# Substitutions in a minibinder against a ferric enterobactin transport ATP-binding protein

A helical tryptophan marks one side of the site, beside a run of largely hydrophobic strands. The target is a bacterial ferric enterobactin transport ATP-binding protein, and the binder has 65 residues. All structures and binding effects here are computed and await experimental testing.

Target: MPQSPRAPEAVTVAGLVRYGRHPHQGLLRQWSREDERAVRDALAATGTTELAGERLDRLSGGQRQRCWLAMVLAQHTPVVLLDEPTSALDLGHVVDVLELVRKVAASGRTVIMVLHDLASAARYADTLIAMKDGRVVAQGPPKEIVDEALVKELYDLEADILRAPGDACPVVVPRAHG

Starting binder: MERDLSEYGLLIFVVFNSLGRLVRVEEVIEIFREHRRHPDPGAVFRSPDDDDEVSVLSPSFRSFR

Folding the sequences together gives this model.
């Protein structure tokens, strides 16, 4: 009856993030200074350094999500896929995670996020790919592709698109039907 | 064997590009399919176009086992 199976009860944040180095540790490779730097840097990048000794199961959802992101960052891959990375978070933590992801990408990684909400996606993306029922509906920078027609096609919903002067991201404002 | 993406309904991929790397739509789709085929925590995959390693995080990793 668990709706969401739990991580192992005894795992600490440090233990989880160190696990991110596991793909780099073959039978012939011992834990190295590079592994220590990767873990330290990942904890710092996600703001979880002070949590390193804490058990994962005692953290808030937002803290746990940042710790999982730290584990993924410690893997040191050029591409990162984040599947619904904010779906379990309250509103107060969503922005923090998305700003963190933007910083990760700015440091030289390609980050792909899967989201459900076009308005959030439009705020943060360099490029969007919108798919409906297996078909690509639109792709490109949010300012070029997000308009009332796209919202109607994706959601069957009327919306206004607000655009500040300059290159600001479009803001999607749903209308009520009627 | 590969899942048809139509079963997911609406998918929005948000891409933050690193400098100099262009990510094609087909590459994004295949990375997503590969992720959904092998939902193991800590798994690292290879992108189809550049053979670059891909790290994956999903809600199910947080709660598996």
């Amino acid at each position: 009856m668990p709706q969401s199976p739990r991580a192992p009860e005894a795992v600490t944040v440090a233990g989880l993030v160190r696990y991110g180095r596991h793909p780099h540790q073959g039978l012939l490779r011992q834990w190295s200074r590079e592994d220590e730097r990767a873990v330290r840097d990942a904890l710092a990048a996600t703001g979880t350094t002070e949590l390193a000794g804490e058990r994962l199961d005692r953290l808030s959802g937002g803290q746990r999500q940042r710790c999982w992101l730290a584990m993924v960052l410690a893997q040191h891959t050029p591409v990162v896929l984040l599947d619904e990375p904010t779906s379990a978070l309250d509103l107060g933590h969503v922005v923090d995670v998305l700003e963190l992801v933007r910083k990760v990408a700015a440091s030289g990684r390609t980050v792909i996020m899967v989201l459900h909400d076009l308005a959030s996606a439009a705020r943060y993306a360099d490029t969007l790919i919108a798919m409906k029922d297996g078909r690509v509906v639109a792709q490109g920078p949010p300012k070029e592709i997000v308009d009332e027609a796209l919202v109607k096609e994706l959601y069957d919903l009327e919306a206004d698109i607000l655009r500040a002067p300059g290159d600001a991201c479009p803001v999607v404002v749903p209308r009520a039907h009627g | 064997m590969e899942r048809d993406l139509s079963e997911y309904g609406l998918l929005i991929f948000v891409v933050f590009n690193s400098l100099g790397r262009l990510v094609r739509v087909e590459e994004v789709i295949e990375i997503f399919r590969e992720h959904r085929r092998h939902p193991d925590p800590g798994a690292v995959f290879r992108s189809p176009d550049d053979d670059d390693e891909v790290s994956v995080l999903s809600p199910s990793f947080r709660s598996f086992r």

Initially, binder strand 10–16 pairs with target residues 111–115 and 126–131, and binder strand 52–57 pairs with target residues 79–83. The binder's second helix also contacts both regions. Each step is compared with the parent, the best design so far. Substitutions come in threes, so individual explanations are inferences.

## Step 1: V14T, F16W, A43M

Predicted affinity is essentially unchanged. The more polar T14 loses packing on target L115 and A121, while W16 adds a hydrogen bond to the backbone of target Y124, so the effects may offset. Loop position 43 stays peripheral. The parent is kept.

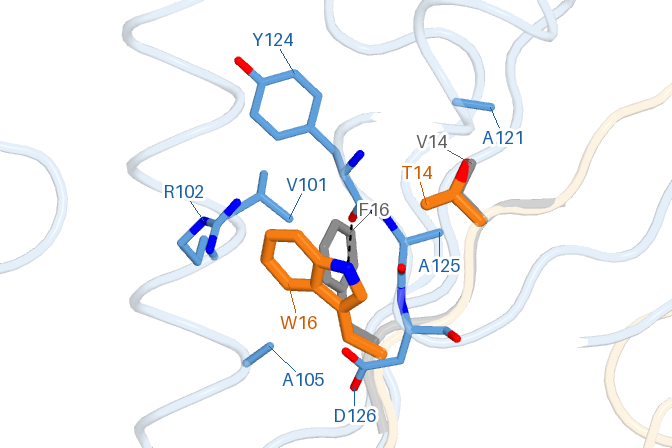
F16W and V14T near target A121 and Y124, with old side chains gray, new ones orange and target residues blue. The close-ups each come from a single predicted structure, whose polar contacts are dashed; the text goes by what most predictions agree on, which may be fewer bonds.

## Step 2: F13Y, I31L, E53D

This variant underperforms in silico and is dropped. Y13 retains the strand's contacts but brings a hydroxyl among hydrophobic target I112, V114, I129 and M131, possibly at a cost. D53 loses backbone pairing with target V79, whereas helical L31 still meets target L81.

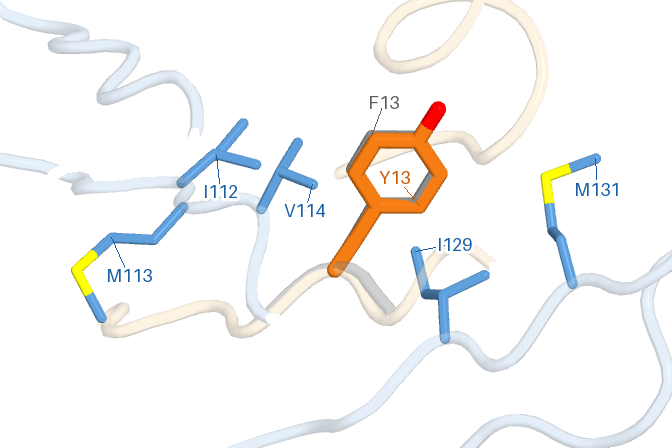
F13Y with target I112, V114, I129 and M131.

## Step 3: V28K, A43Y, F61M

Predicted affinity holds level, and the parent stays. Helical K28 keeps target I112 and trades I129 for V79, plausibly using its aliphatic stem. M61 preserves the packing on target W68, and Y43 finds no lasting partner.

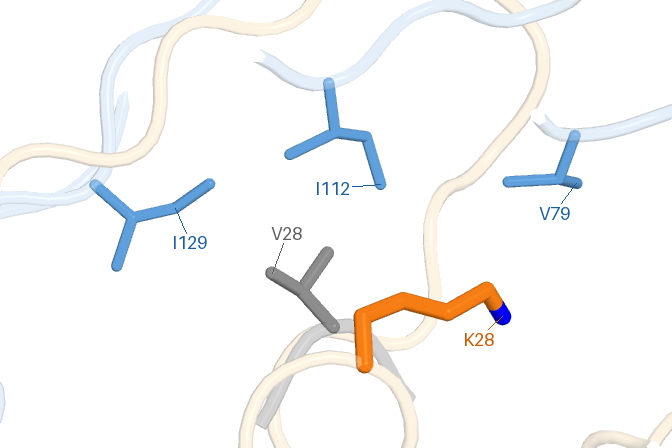
V28K with target V79, I112 and I129.

## Step 4: L5R, E53R, L57Q

A predicted loss rules out this set. In the first helix, R5 gives up packing on target M131. Q57 hydrogen-bonds to target Q65 but places an amide against target W68, V72 and L82, which probably suit leucine better. R53 keeps the strand pairing.

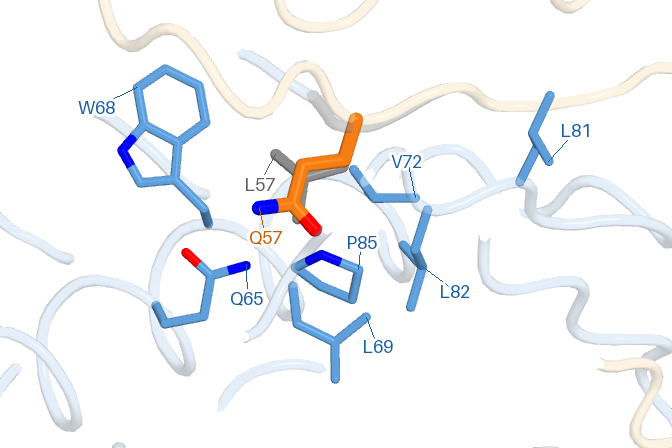
L57Q with target Q65, W68, V72 and L82.

## Step 5: S6R, H35P, R36E

Predicted affinity falls sharply, and the variant is discarded. The pose shifts as the second helix loses both its hydrogen bond and its salt bridge to target D83. Proline likely distorts the helix, and glutamate would repel the aspartate. R6 still touches target D133.

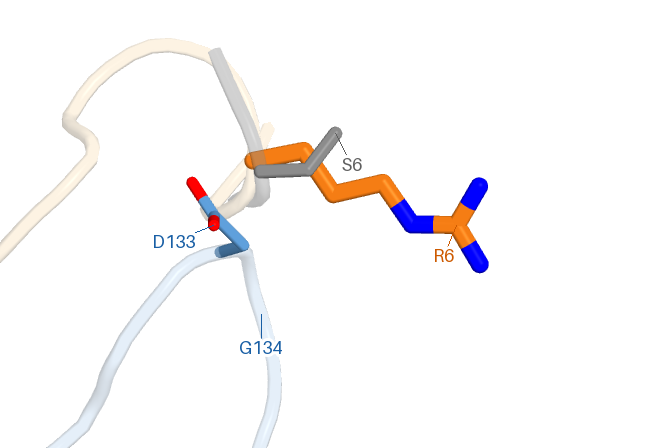
S6R beside target D133 and G134.

## Step 6: V25I, R36H, S55E

Predicted affinity decreases, leaving the parent in place. The small S55 hydrogen-bonds to target Q75 and T77 and pairs with the adjoining strand; E55, perhaps too large, loses all of this in a shifted pose. H36 reduces the salt bridge with target D83 to a hydrogen bond. I25 retains valine's contacts.

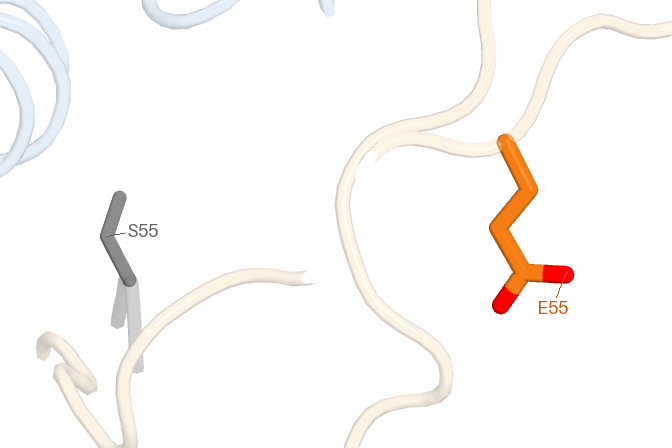
S55E, with the old binder laid onto the new pose and no target residue close enough to draw.

## Step 7: S6K, L10N, G42F

The variant outperforms in silico and becomes the parent. Replacing a loop glycine, F42 packs against target L16, Y19, W68 and M71, and this new hydrophobic burial is a plausible cause. N10 exchanges packing on target Y155 for hydrogen bonds to target H116 and the L154 backbone. K6 remains against target D133.

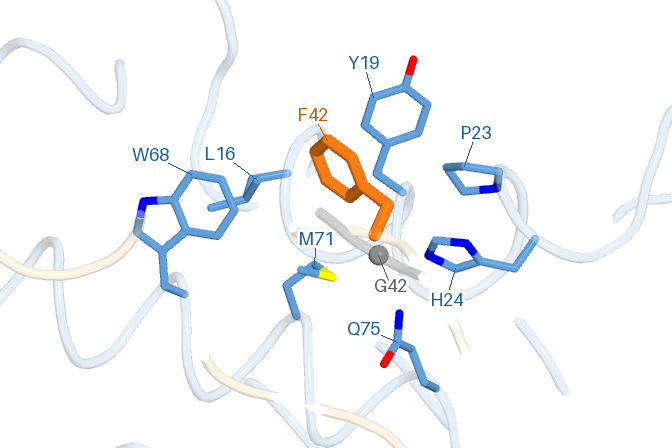
G42F with target L16, Y19, W68 and M71.

## Step 8: I12L, E34L, R62Q

There is no appreciable predicted change, so nothing is adopted. L12 keeps the strand's packing on target L115, L118 and A130. In the last helix, Q62 swaps contacts with target W68 and residues 83–85 for a hydrogen bond to target Q65. Position 34 remains off the interface.

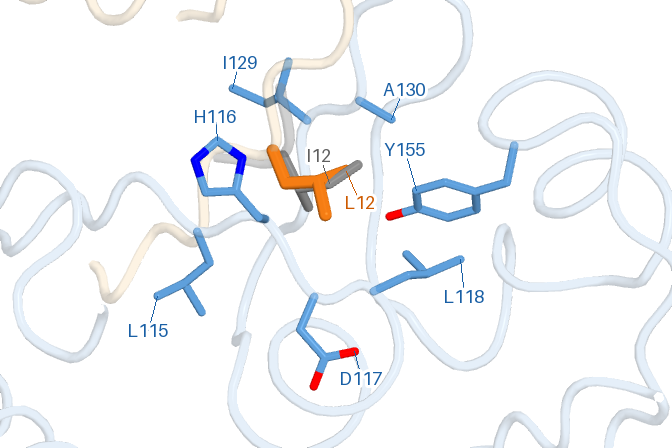
I12L with target L115, L118 and A130.

## Step 9: L5A, K6R, I12F

Predicted affinity falls, and the parent is retained. A5 and R6 lose the first helix's contacts with target M131 and D133. F12 reaches further, to target L128 and L154, but either its bulk fits poorly or the added packing cannot compensate.

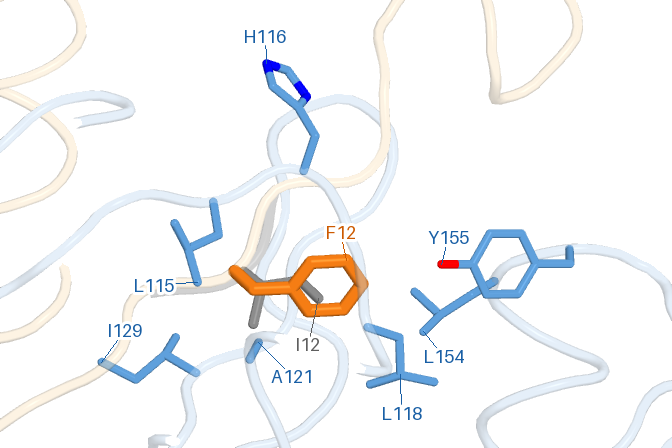
I12F with target L115, L118 and L154.

## Step 10: N10Y, I12L, E53L

This set performs on a par with the parent in silico and is not taken forward. Y10 leaves target L154 but packs on target Y155 and hydrogen-bonds to the H116 backbone. L12 is again accommodated. L53 preserves pairing with target V79, suggesting that charge is dispensable here.

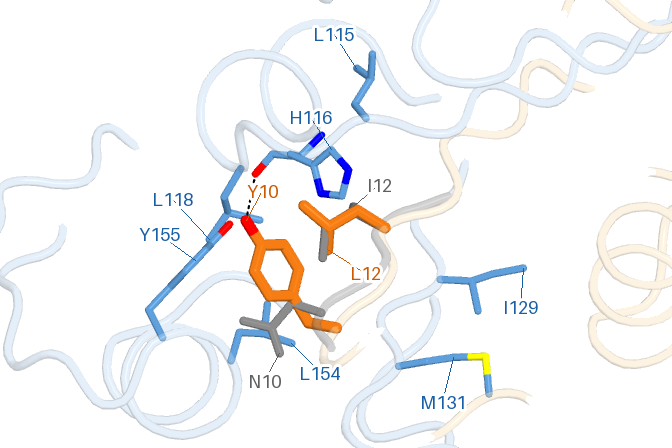
I12L and N10Y with target H116, L118 and Y155.

## Step 11: L5K, V14F, F42Q

A large predicted loss eliminates this variant. Q42 hydrogen-bonds to target Y19 but abandons target L16, W68 and M71. F14 touches more residues, yet may crowd the space around target A121, as neighbouring I12 loses contacts. K5 moves from target M131 to D133.

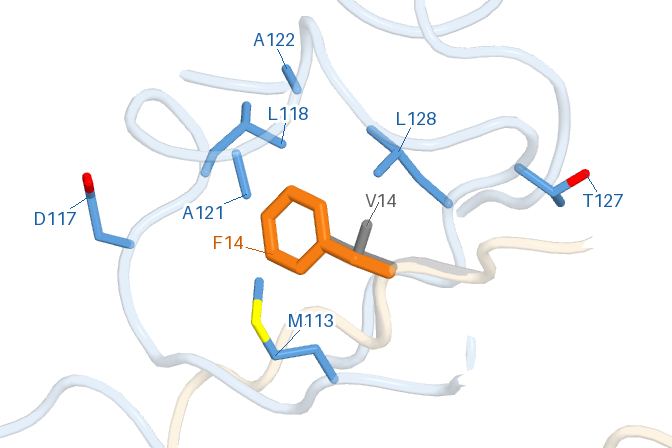
V14F with target M113, L118 and A121.

## Step 12: V14A, F16M, P41A

Predicted affinity decreases steeply, and the parent stands. The complex cannot be modelled reliably, so the new contacts are unknown. In the parent, V14 and F16 flank target M113 and loop residue P41 rests on target W68; trimming all three may remove too much packing.

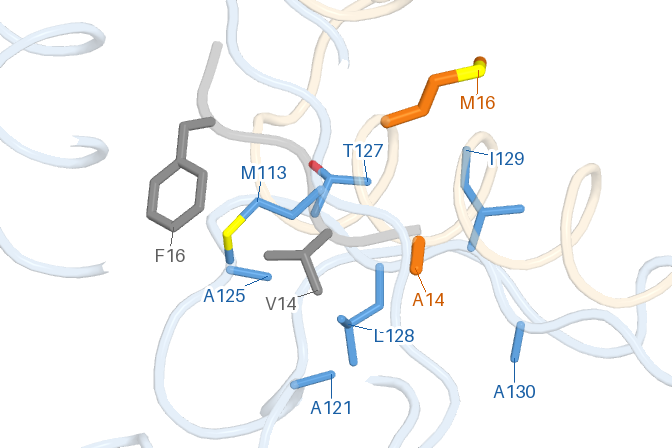
F16M and V14A laid onto the parent's pose, near target M113 and A125.

## Step 13: V15N, S18Y, P59K

The variant underperforms in silico and is set aside. Y18 loses the loop's hydrogen bonds to target G108 and T110, which may require a compact side chain. N15 preserves strand pairing. K59 gains a salt bridge to target E84 without rescuing the set.

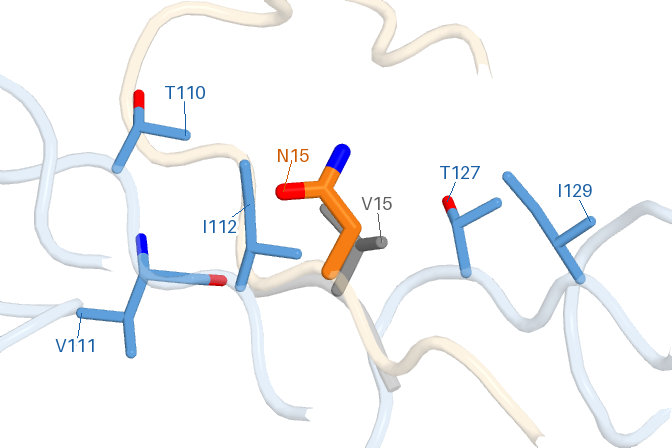
V15N with target I112, T127 and I129.

## Step 14: E2M, R21E, L57E

The predicted loss is large, and the parent is unchanged. In a shifted pose, E57 leaves target W68, V72 and L82 and its strand pairing for a salt bridge with target R6, consistent with a hydrophobic patch excluding charge. M2 loses backbone pairing with target G134, while position 21 stays marginal.

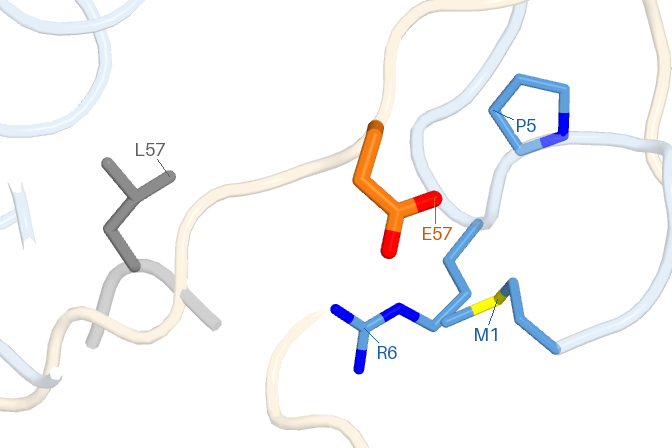
L57E near target P5 and R6, with the old binder laid onto the new pose.

## Step 15: F13L, F42Y, A43Y

Predicted affinity falls markedly, so the set is rejected. The smaller L13 no longer reaches target M131. Y42 loses target L16, W68 and the backbone hydrogen bond to Q75, perhaps because its hydroxyl displaces the ring. Y43 only grazes target H24.

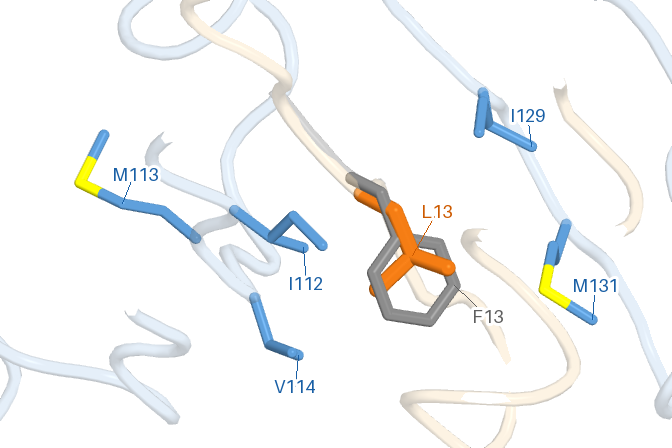
F13L with target V114, I129 and M131.

## Step 16: F42W, V44S, V54A

Predicted affinity decreases, and the parent carries on. The pose shifts, and W42 retains target Y19, W68 and M71 but loses L16 and Q75. S44 and A54 shed the valines' packing, including that on target T77 and V79 respectively, so tryptophan need not be the cause.

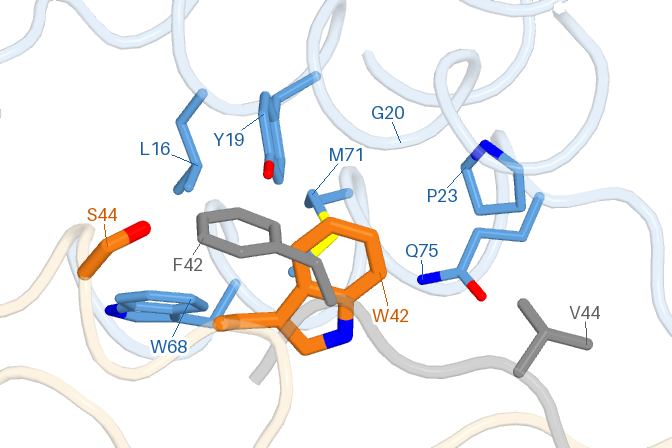
F42W and V44S with target Y19, W68 and Q75.

## Step 17: M1L, F16Y, V44P

This set brings a predicted gain and is adopted. Y16 keeps the aromatic packing on target V101 and A105 and, like W16 earlier, hydrogen-bonds to the backbone of target Y124. P44 rests on target P23, Q75 and T77 and may stiffen the loop. Terminal L1 makes only faint contact.

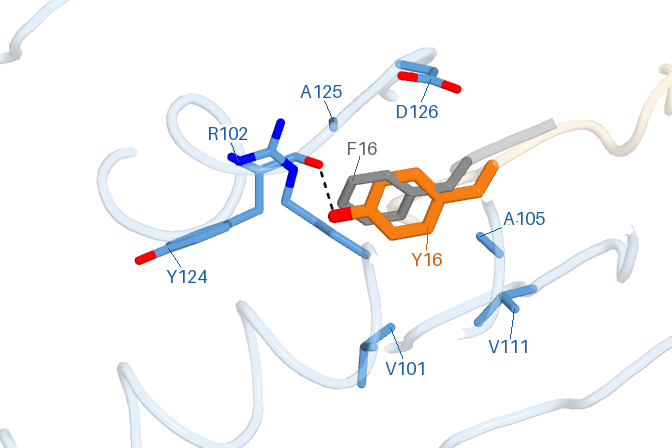
F16Y with target V101, A105 and Y124.

## The final design

The best design combines S6K, L10N and G42F with M1L, F16Y and V44P. It far outperforms the start in silico, with a confidently modelled interface.

Final binder: LERDLKEYGNLIFVVYNSLGRLVRVEEVIEIFREHRRHPDPFAPFRSPDDDDEVSVLSPSFRSFR

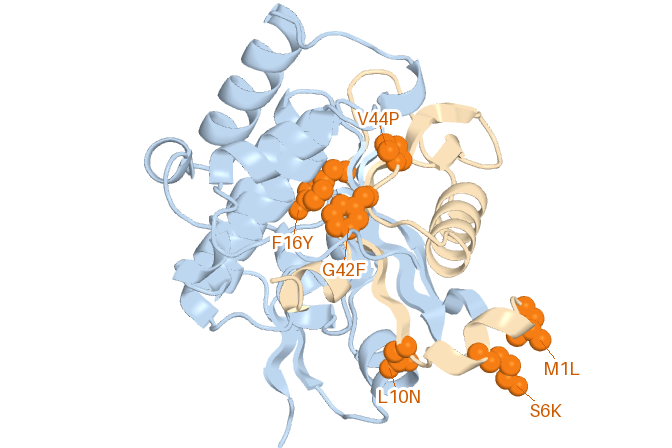
The final complex, with the target pale blue, the binder pale orange and side chains that differ from the start as orange spheres.

The predictions favor two binder strands paired with the target's own and lined with well-fitted hydrophobic side chains. These are isoleucine or leucine at 12, phenylalanine at 13, a valine-sized residue at 14, and leucine at 57 against target W68, V72 and L82. Binder position 16 suits an aromatic ring, with tyrosine adding a hydrogen bond. The favored loop places F42 against target Y19, W68 and M71, with P44 nearby.

Polar anchoring in the models comes from binder H35 and R36 at target D83 and from small serines at 18 and 55, while binder L5 covers target M131. Although no substitution is isolated, the predictions argue against polar or charged residues at binder positions 42 and 57, bulk at 14, 18 and 55, proline at 35 and an acid at 36.